Sequence variants of a minibinder designed against a DUF3786 domain-containing protein

The target was a DUF3786 domain-containing protein from Candidatus Bathyarchaeota archaeon.

Target sequence: MVKLVNIRFFEGGQAHESFVRNGMKDRTSILKHISRREAEILAEALGGFFLDPPPIEDSSIEWAVAFQPVKNFKICYLMRRNEPEFEDELQILYDVEGTPFSIPAEDVADFTLLYANAMIYGVRNILGRKDIPGISRYL

Starting binder sequence: SVIEELKKLIDEGKVDELIEFIDSNAKTEEERNRIKFEIFKELSERLAESDDDEANDKYLRILSAIQTNN

Modelled complex:
């Protein structure tokens, strides 16, 4: 059974929620420019999963990808297209598959930013889109 | 040390040896995840600091390989 949670589910998660949101703001400004097909290519190139259909029933979601750094834990990125009424949003949810394994929220946050960085690098260097800024700008 | 050996293997791009290192030094899933976390943290720092395409391609190969090795 799929169980999608936000970062508050994890030990110490409330303390890390704003850190992830703030770190993902700049990354979202880059990743919102990729198409559904580009997201699929990036997910496959990085050893992740293209989620079709998306794990949430919502017509605003253009694409969804996931990565599984460790057993029974996936990080899901859902690109919501809300413009022009609202800003586009990259929603982050975690699929924990009901495992008793516990991951500290600090590590969850690190994985979330790592995969976002990897996707941005992939946009430039796997997809060849040099018109999109590189990862080093987001230290 | 364990961390210095990990950094050396990452520098050299030795994916198979990194996998063997994880398997040899972890008896439980928690220990395995801890070693993988250290590798992911190091990859994150290197990707964040470098515009060297060859090095970063190496780091992405490592990332892809270790996350698919359950």
């Amino acid at each position: 059974m799929v169980k999608l949670v936000n970062i508050r589910f994890f030990e110490g998660g409330q303390a890390h929620e704003s850190f992830v949101r703030n770190g993902m703001k700049d990354r979202t400004s880059i990743l919102k420019h990729i198409s559904r097909r580009e997201a699929e290519i990036l997910a496959e190139a990085l050893g992740g999963f293209f989620l079709d259909p998306p794990p949430i029933e919502d017509s605003s979601i253009e694409w969804a990808v996931a990565f599984q750094p460790v057993k029974n834990f996936k990080i899901c990125y859902l690109m919501r297209r809300n413009e022009p009424e609202f800003e586009d949003e990259l929603q982050i949810l975690y699929d924990v598959e009901g495992t008793p394994f516990s991951i500290p929220a600090e590590d969850v946050a690190d994985f979330t930013l790592l995969y976002a960085n990897a996707m941005i690098y992939g946009v430039r260097n796997i997809l060849g889109r040099k018109d999109i800024p590189g990862i080093s700008r987001y230290l | 040390s364990v961390i210095e050996e990990l950094k050396k293997l990452i520098d050299e791009g030795k994916v198979d040896e990194l996998i063997e290192f994880i398997d040899s030094n972890a008896k439980t899933e928690e220990e395995r995840n801890r070693i993988k976390f250290e590798i992911f943290k190091e990859l994150s720092e290197r990707l964040a600091e470098s515009d060297d395409d060859e090095a970063n391609d190496k780091y992405l190969r490592i990332l892809s390989a270790i996350q698919t090795n359950n």

All structures and effects described here were computed, and binding was never measured.

The first variant changed the binder's E to M at position 49, N to S at position 56 and D to Y at position 57, and predicted affinity fell. Position 49 had no steady contact either way. In helix 4, N56 had rested against target Y121 and D57 had hydrogen-bonded to it. Serine only grazed that ring, tyrosine found no lasting partner, and the backbone hydrogen bond from binder D53 to Y121 disappeared. New packing elsewhere apparently did not compensate. The starting design remained the parent sequence, the best so far and the basis for further mutations.

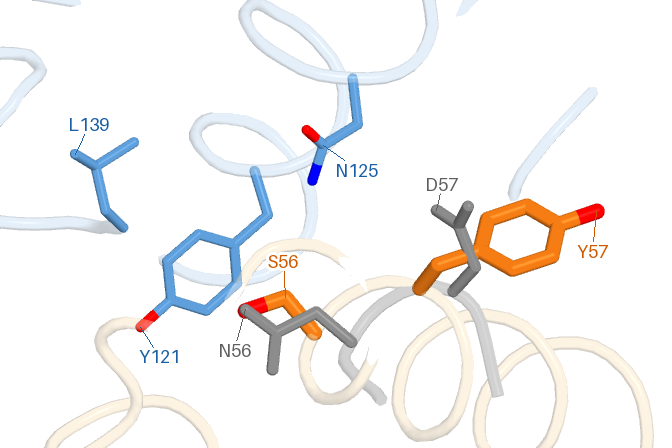
N to S at position 56 and D to Y at position 57 near target Y121, N125 and L139, with old side chains gray, new ones orange and target residues blue. Here and below, any dashes link polar atoms that lie close in one sampled model; the text goes by what most predictions agree on, which may be fewer bonds.

Changing N to H at position 56 and T to R at position 68 left the ranking about the same. Histidine kept the packing on target Y121 and reached L139. Arginine, replacing a threonine with no steady contact, lay against target G47 and hydrogen-bonded to the backbone of E44. The added contacts brought no clear benefit, and neither mutation was kept.

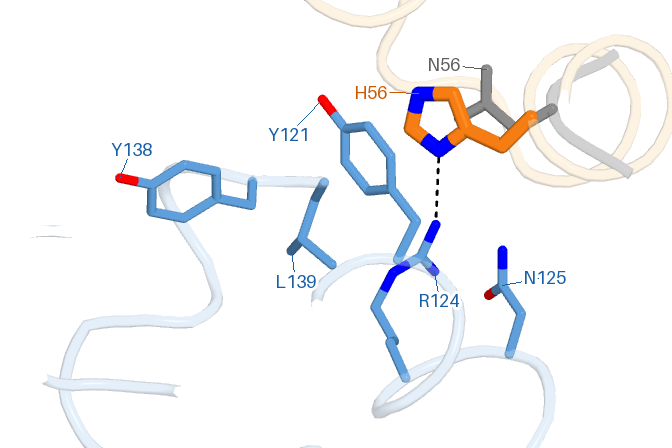
N to H at position 56, beside target Y121, R124 and L139.

A variant with K to L at position 41 and L to Y at position 47 ranked far lower. It could not be placed reliably on the target. In helix 3, K41 had formed a salt bridge with target D107, which leucine cannot make, while L47 had only brushed target L114. The lost charge or the added bulk could have been responsible.

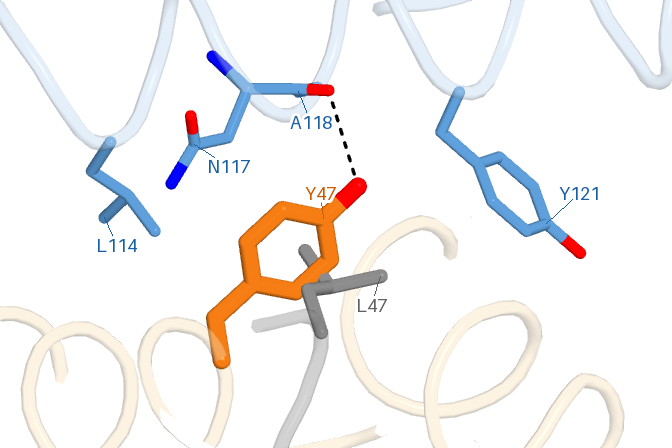
L to Y at position 47, with target L114, N117, A118 and Y121.

Predicted affinity fell sharply with F to I at position 40 and D to L at position 57, and no dependable complex emerged. F40 had occupied a hydrophobic patch formed by target P69, F111 and L114. Isoleucine branches close to the backbone and may have fitted it poorly, although leucine at 57 also removed the group that had bonded to target Y121.

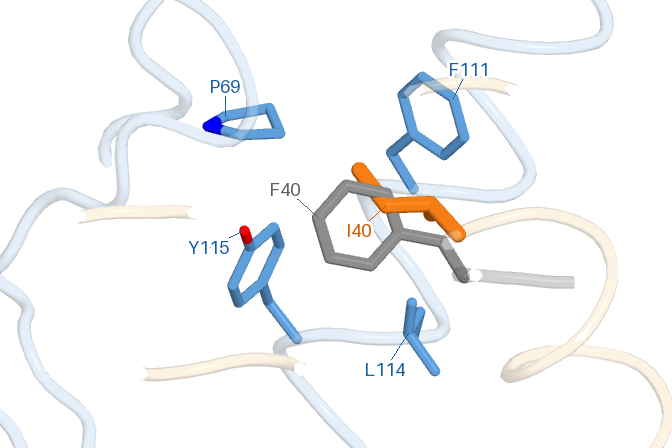
F to I at position 40, with target P69, F111, L114 and Y115.

The combination of S to Y at position 44 and S to D at position 64 was expected to hurt considerably. Its position on the target was uncertain. S44 had sat against target L114, and S64 had lightly touched A45, L46 and G47. A large ring or a carboxylate may have been hard to accommodate where small serines faced the target.

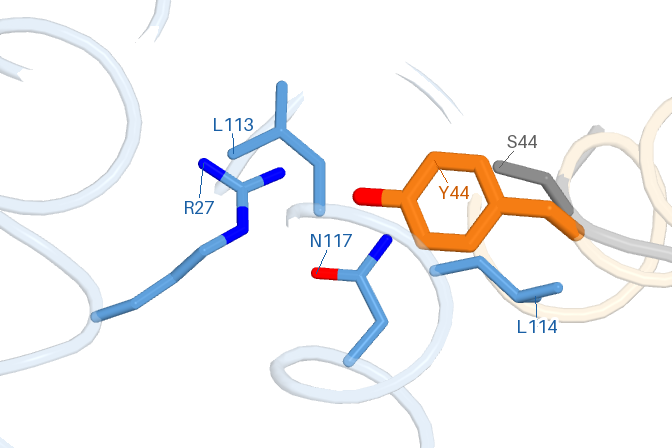
S to Y at position 44, overlaid on the parent pose near target L114 and N117.

With E to Q at position 30, D to P at position 51 and D to S at position 57, the binder underperformed in silico. None of the new residues held a steady contact. E30's packing on target F101 and D57's hydrogen bond to target Y121 were gone, and either loss could have mattered. D51, in a loop, had scarcely reached the target.

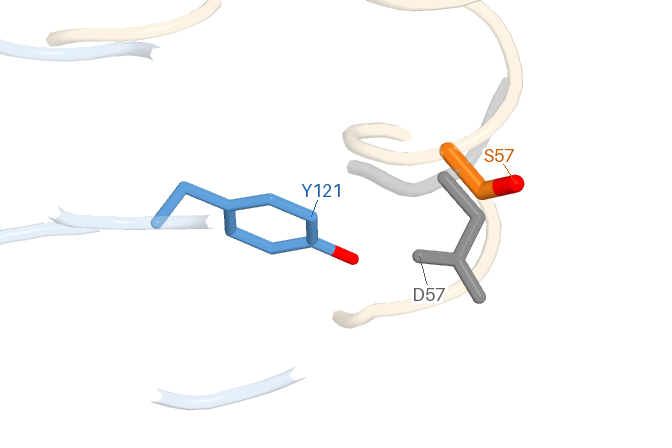
D to S at position 57, near target Y121.

Mutating A to V at position 48 and Q to K at position 67 lowered the rank greatly and left the binding mode unresolved. A48 had been peripheral, but Q67 had hydrogen-bonded to target Y115 and to the backbone of target L46 and G47. Lysine adds a charge and cannot accept hydrogen bonds, so it may have suited this neutral polar site poorly.

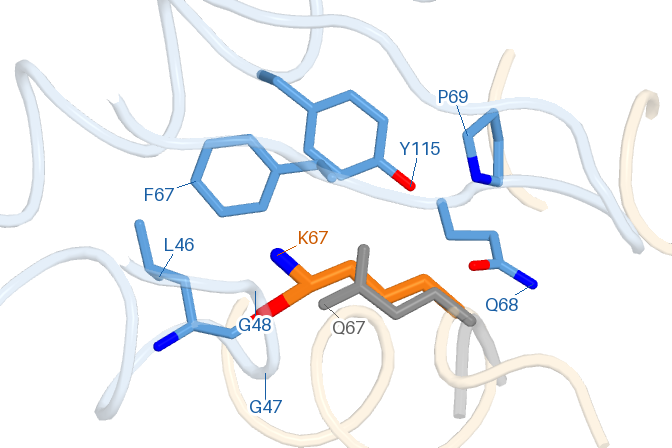
Q to K at position 67, with target L46, G47 and Y115.

The next variant carried E to L at position 49, L to F at position 60 and L to F at position 63. Predicted affinity dropped steeply, with no reliable placement. E49 had lacked a steady partner, whereas L60 had packed against target L46, A118 and Y121, and L63 against L114 and Y115. Enlarging both neighboring leucines may have overfilled this surface.

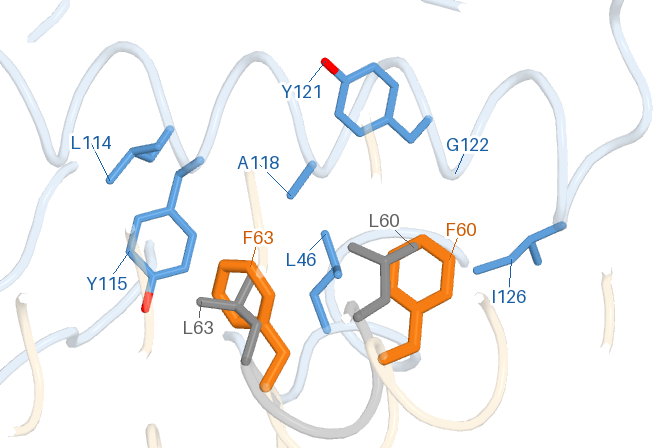
L to F at positions 60 and 63, with target L46, L114, Y115, A118 and Y121.

Combining N to F at position 33, D to A at position 53 and L to F at position 60 gave a lower-ranking design. F33 extended beyond the asparagine's partners, target V70 and F101, to I103, D107 and F111. The binder shifted, its F37 losing target V70 and I103 and its F40 losing P69. F60 left target A118 for G122 and I126, while A53 lost both the backbone bond to Y121 and a salt bridge with K130. The rings seemed to displace existing packing as they added their own.

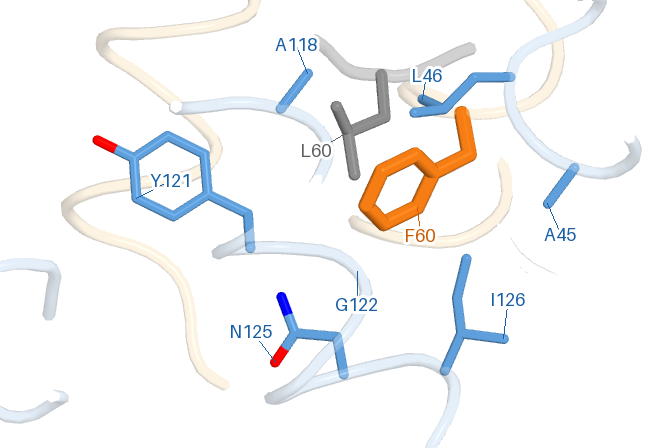
L to F at position 60, with target L46, A118, Y121, G122 and I126.

N to F at position 33, now with A to L at position 48 and D to Q at position 53, also underperformed in silico. L48 hardly touched the target, and Q53 traded the aspartate's polar bonds for packing on target N125. F33 spread as before, and the binder again moved, with F37 leaving target V70 and I103. This suggested competition between the two phenylalanines, though both variants had also lost D53.

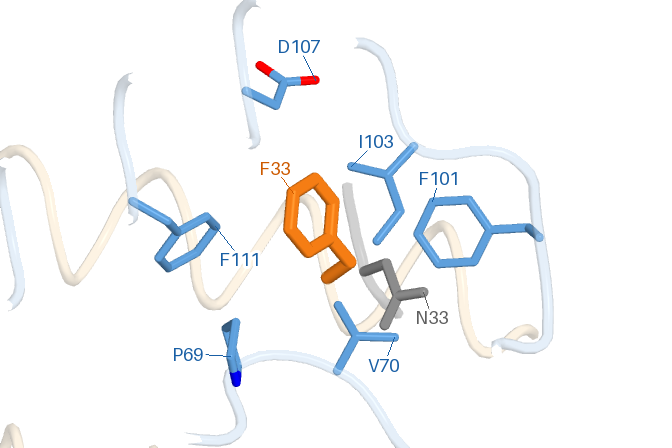
N to F at position 33, with target V70, F101, I103 and F111.

A variant with F to M at position 37 and Q to T at position 67 ranked far higher. Methionine retained target F111 and exchanged V70 and I103 for F101 and D107, its flexible chain perhaps following the surface better than a rigid ring. Threonine gave up the glutamine's backbone hydrogen bonds but still bonded to and packed against target Y115. Nearby, binder S64 and T68 settled against target L46 and G47, respectively, and binder D53 gained a salt bridge with R124. The effects of the two mutations could not be separated, and both entered the parent sequence.

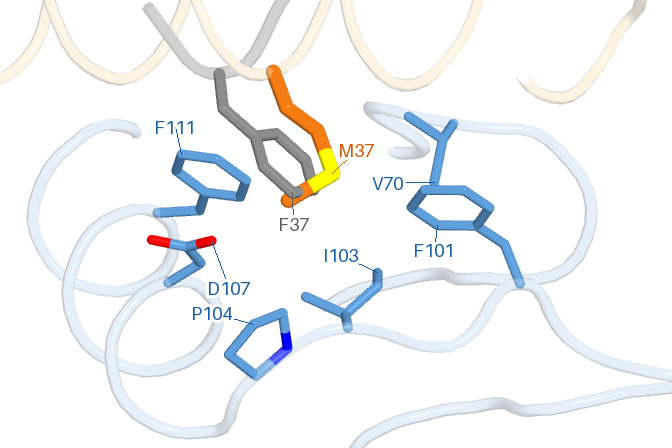
F to M at position 37, with target V70, F101, I103, D107 and F111.

On this new parent, E to D at position 29 and T to N at position 68 lowered predicted affinity. The shorter acid preserved the salt bridge with target K71. Asparagine replaced packing on target G47 with a hydrogen bond to its backbone and also touched target F49. These contacts did not explain the decline.

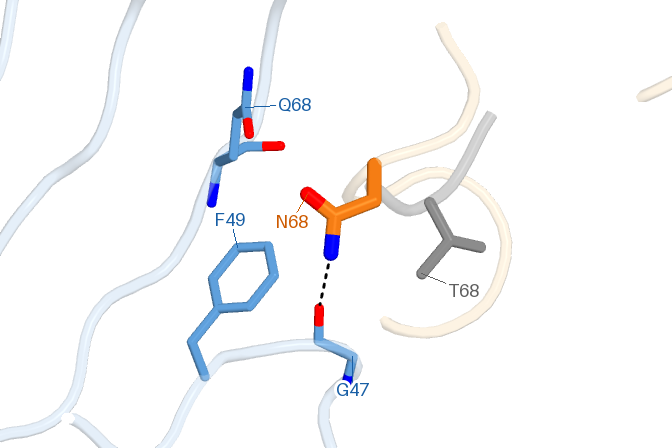
T to N at position 68, with target G47, F49 and Q68.

L to I at position 47 and A to S at position 48 were together expected to hurt. Both sites had met the target only faintly. Isoleucine skimmed target L114 and N117, serine made no steady contact, and binder L60 lost its packing on target L46. Both new residues favor helices less than the originals, which may have contributed.

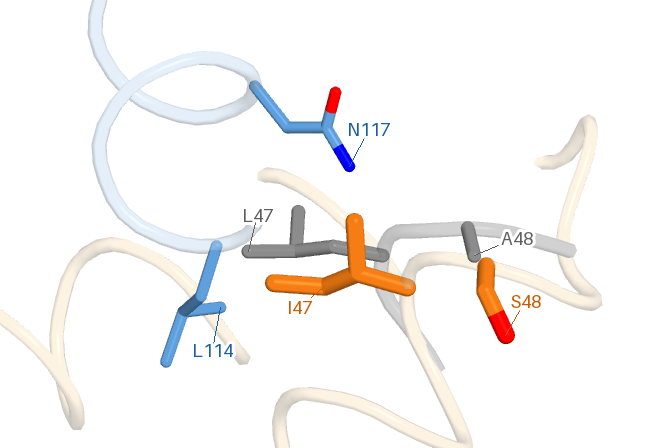
L to I at position 47 and A to S at position 48, near target L114 and N117.

The rank fell a long way with K to Q at position 36, M to D at position 37 and L to H at position 63. No trustworthy complex was obtained. K36 had hydrogen-bonded to the backbone of target P69. Aspartate at 37 would bring a negative charge beside target D107, F101 and F111, and histidine at 63 a polar ring against L114 and Y115, both plausible penalties.

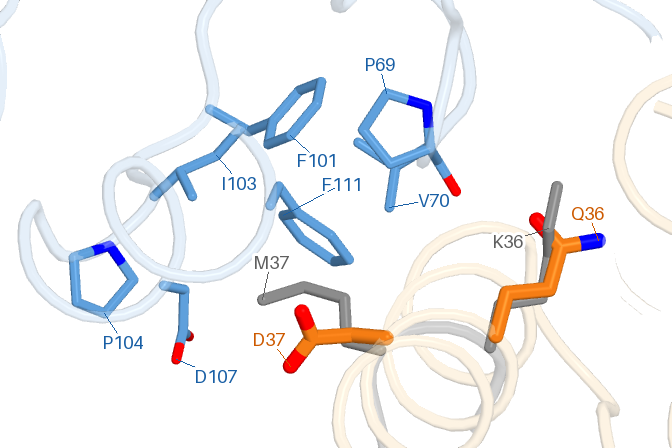
M to D at position 37 and K to Q at position 36, with target P69, F101, D107 and F111.

A variant pairing E to D at position 29 with M to Y at position 37 underperformed badly in silico. D29 kept the salt bridge to target K71 but no longer packed on it. Tyrosine covered more surface than methionine, adding target V70 and I103 and a hydrogen bond to D107. However, binder K36 lost its bond to target P69, and binder D53 its salt bridge with R124. The result was consistent with a ring at 37 seating the binder less well, although D29 had also appeared in an earlier decline.

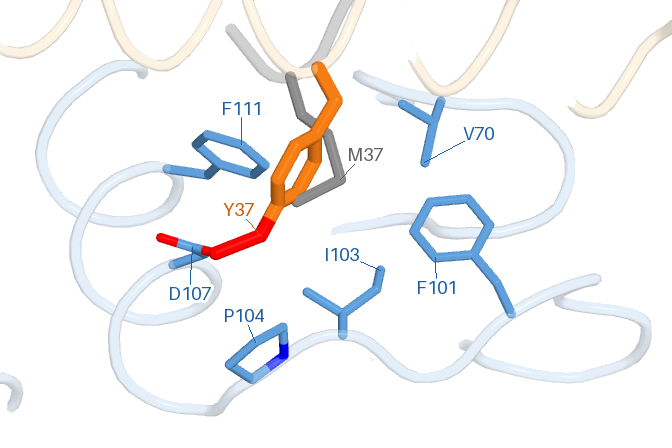
M to Y at position 37, with target V70, F101, I103, D107 and F111.

Predicted affinity fell heavily after D to V at position 57 and T to W at position 67, leaving the binder's placement in doubt. D57 had no steady contact in this parent, which made position 67 the likelier cause. Tryptophan removed the hydroxyl that had bonded to target Y115 and was probably too bulky for the site.

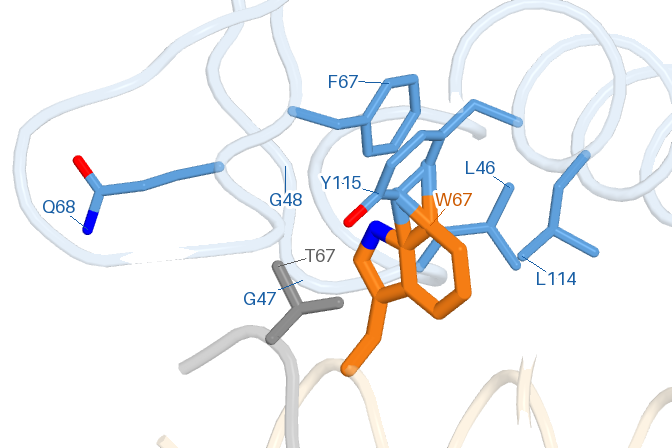
T to W at position 67, with target L46, G47, F67 and Y115.

Introducing E to R at position 29, K to Q at position 41 and L to R at position 43 produced a much lower rank and no credible docking arrangement. The first mutation put a positive charge opposite target K71, and the second removed the lysine that had paired with D107 and packed on F111. L43 had only skirted target L114. Poorer charge complementarity was a reasonable explanation.

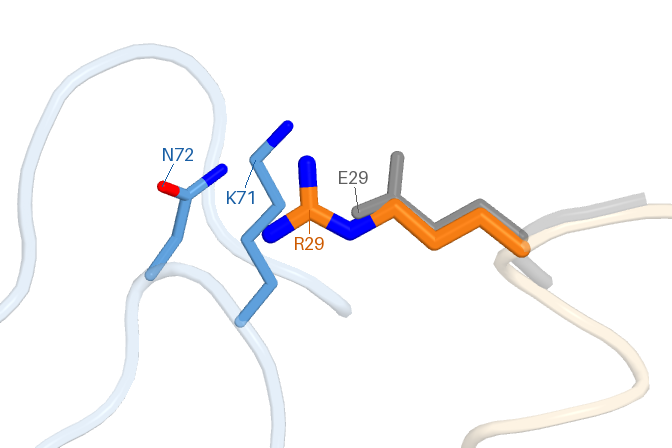
E to R at position 29, overlaid on the parent pose beside target K71 and N72.

The variant with E to A at position 20, N to D at position 33 and F to L at position 40 outperformed the parent sequence in silico. Position 20, in helix 2, lay outside the interface. D33 stayed against target V70 and F101 and added a hydrogen bond to the backbone of K71, although binder E29 lost its hold on that lysine. L40 preserved the packing on target P69, F111 and L114, while binder L47 now packed against L114, N117 and A118. The smaller leucine may have let helix 3 settle closer, but no mutation was tested alone. All three were carried forward.

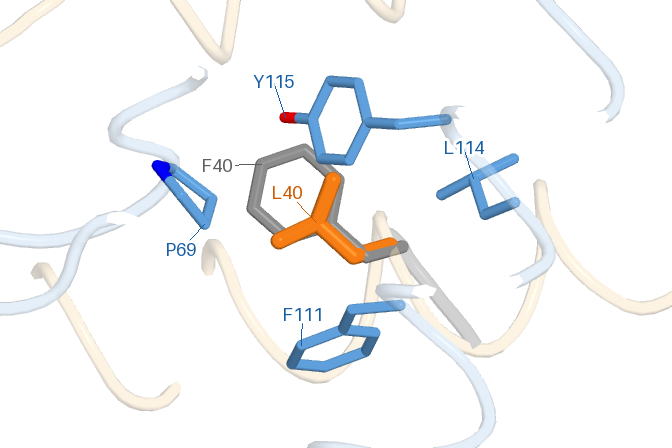
F to L at position 40, with target P69, F111, L114 and Y115.

Changing D to Y at position 33, I to V at position 62 and S to A at position 64 was expected to hurt substantially. Tyrosine gave up the backbone bond to target K71, reached F111 and hydrogen-bonded to D107. As with phenylalanine here, the binder shifted, and its K41 lost target D107 while its L40 left P69. A64 still touched target L46 but lacked the serine's hydrogen bond to the backbone of A45. Position 62 had no steady contact either way. The parent sequence was retained.

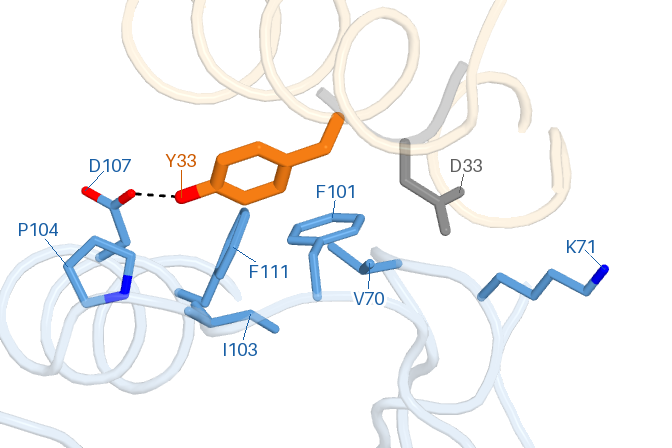
D to Y at position 33, with target V70, K71, F101, D107 and F111.

The best design overall ranked far above the start and had a confidently predicted interface. It carried E to A at position 20, N to D at position 33, F to M at position 37, F to L at position 40 and Q to T at position 67.

Final binder sequence: SVIEELKKLIDEGKVDELIAFIDSNAKTEEERDRIKMEILKELSERLAESDDDEANDKYLRILSAITTNN

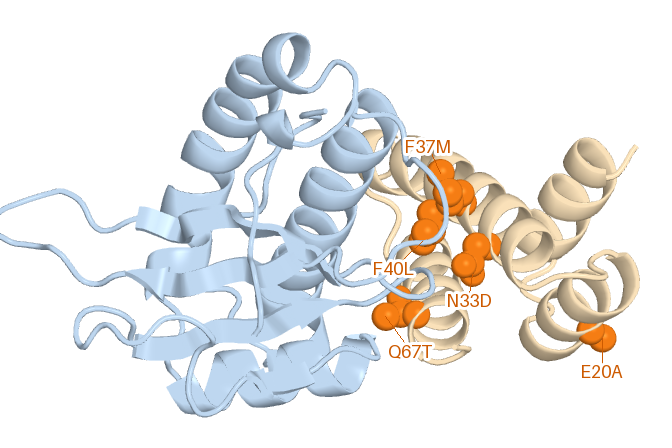
The final complex, with the target pale blue, the binder pale orange and side chains that differ from the start as orange spheres.

Although mutations were always tested in combination, the predictions favored medium-sized, nonaromatic hydrophobic side chains along binder helices 3 and 4. These were methionine at 37 against target F101 and F111, leucine at 40 against P69, F111 and L114, and leucines at 47, 60 and 63 on the surface formed by target L46, L114, Y115, A118 and Y121. Around this core, they favored aspartate at 33 and lysine at 36 for the backbone of target K71 and P69, lysine at 41 for target D107, small serines at 44 and 64, and threonine at 67 for target Y115. Binder D53, N56 and D57 met target Y121, with histidine apparently tolerated at 56.

The predictions disfavored variants that introduced aromatic rings at 33, 37, 44, 47, 60, 63 or 67, placed isoleucine at 40 or 47, put a charge at 37, 64 or 67, or replaced K41, D53 or D57. Broader contact by a single large residue repeatedly came with losses elsewhere, suggesting that this target was best matched by compact side chains that let both helices lie against it together.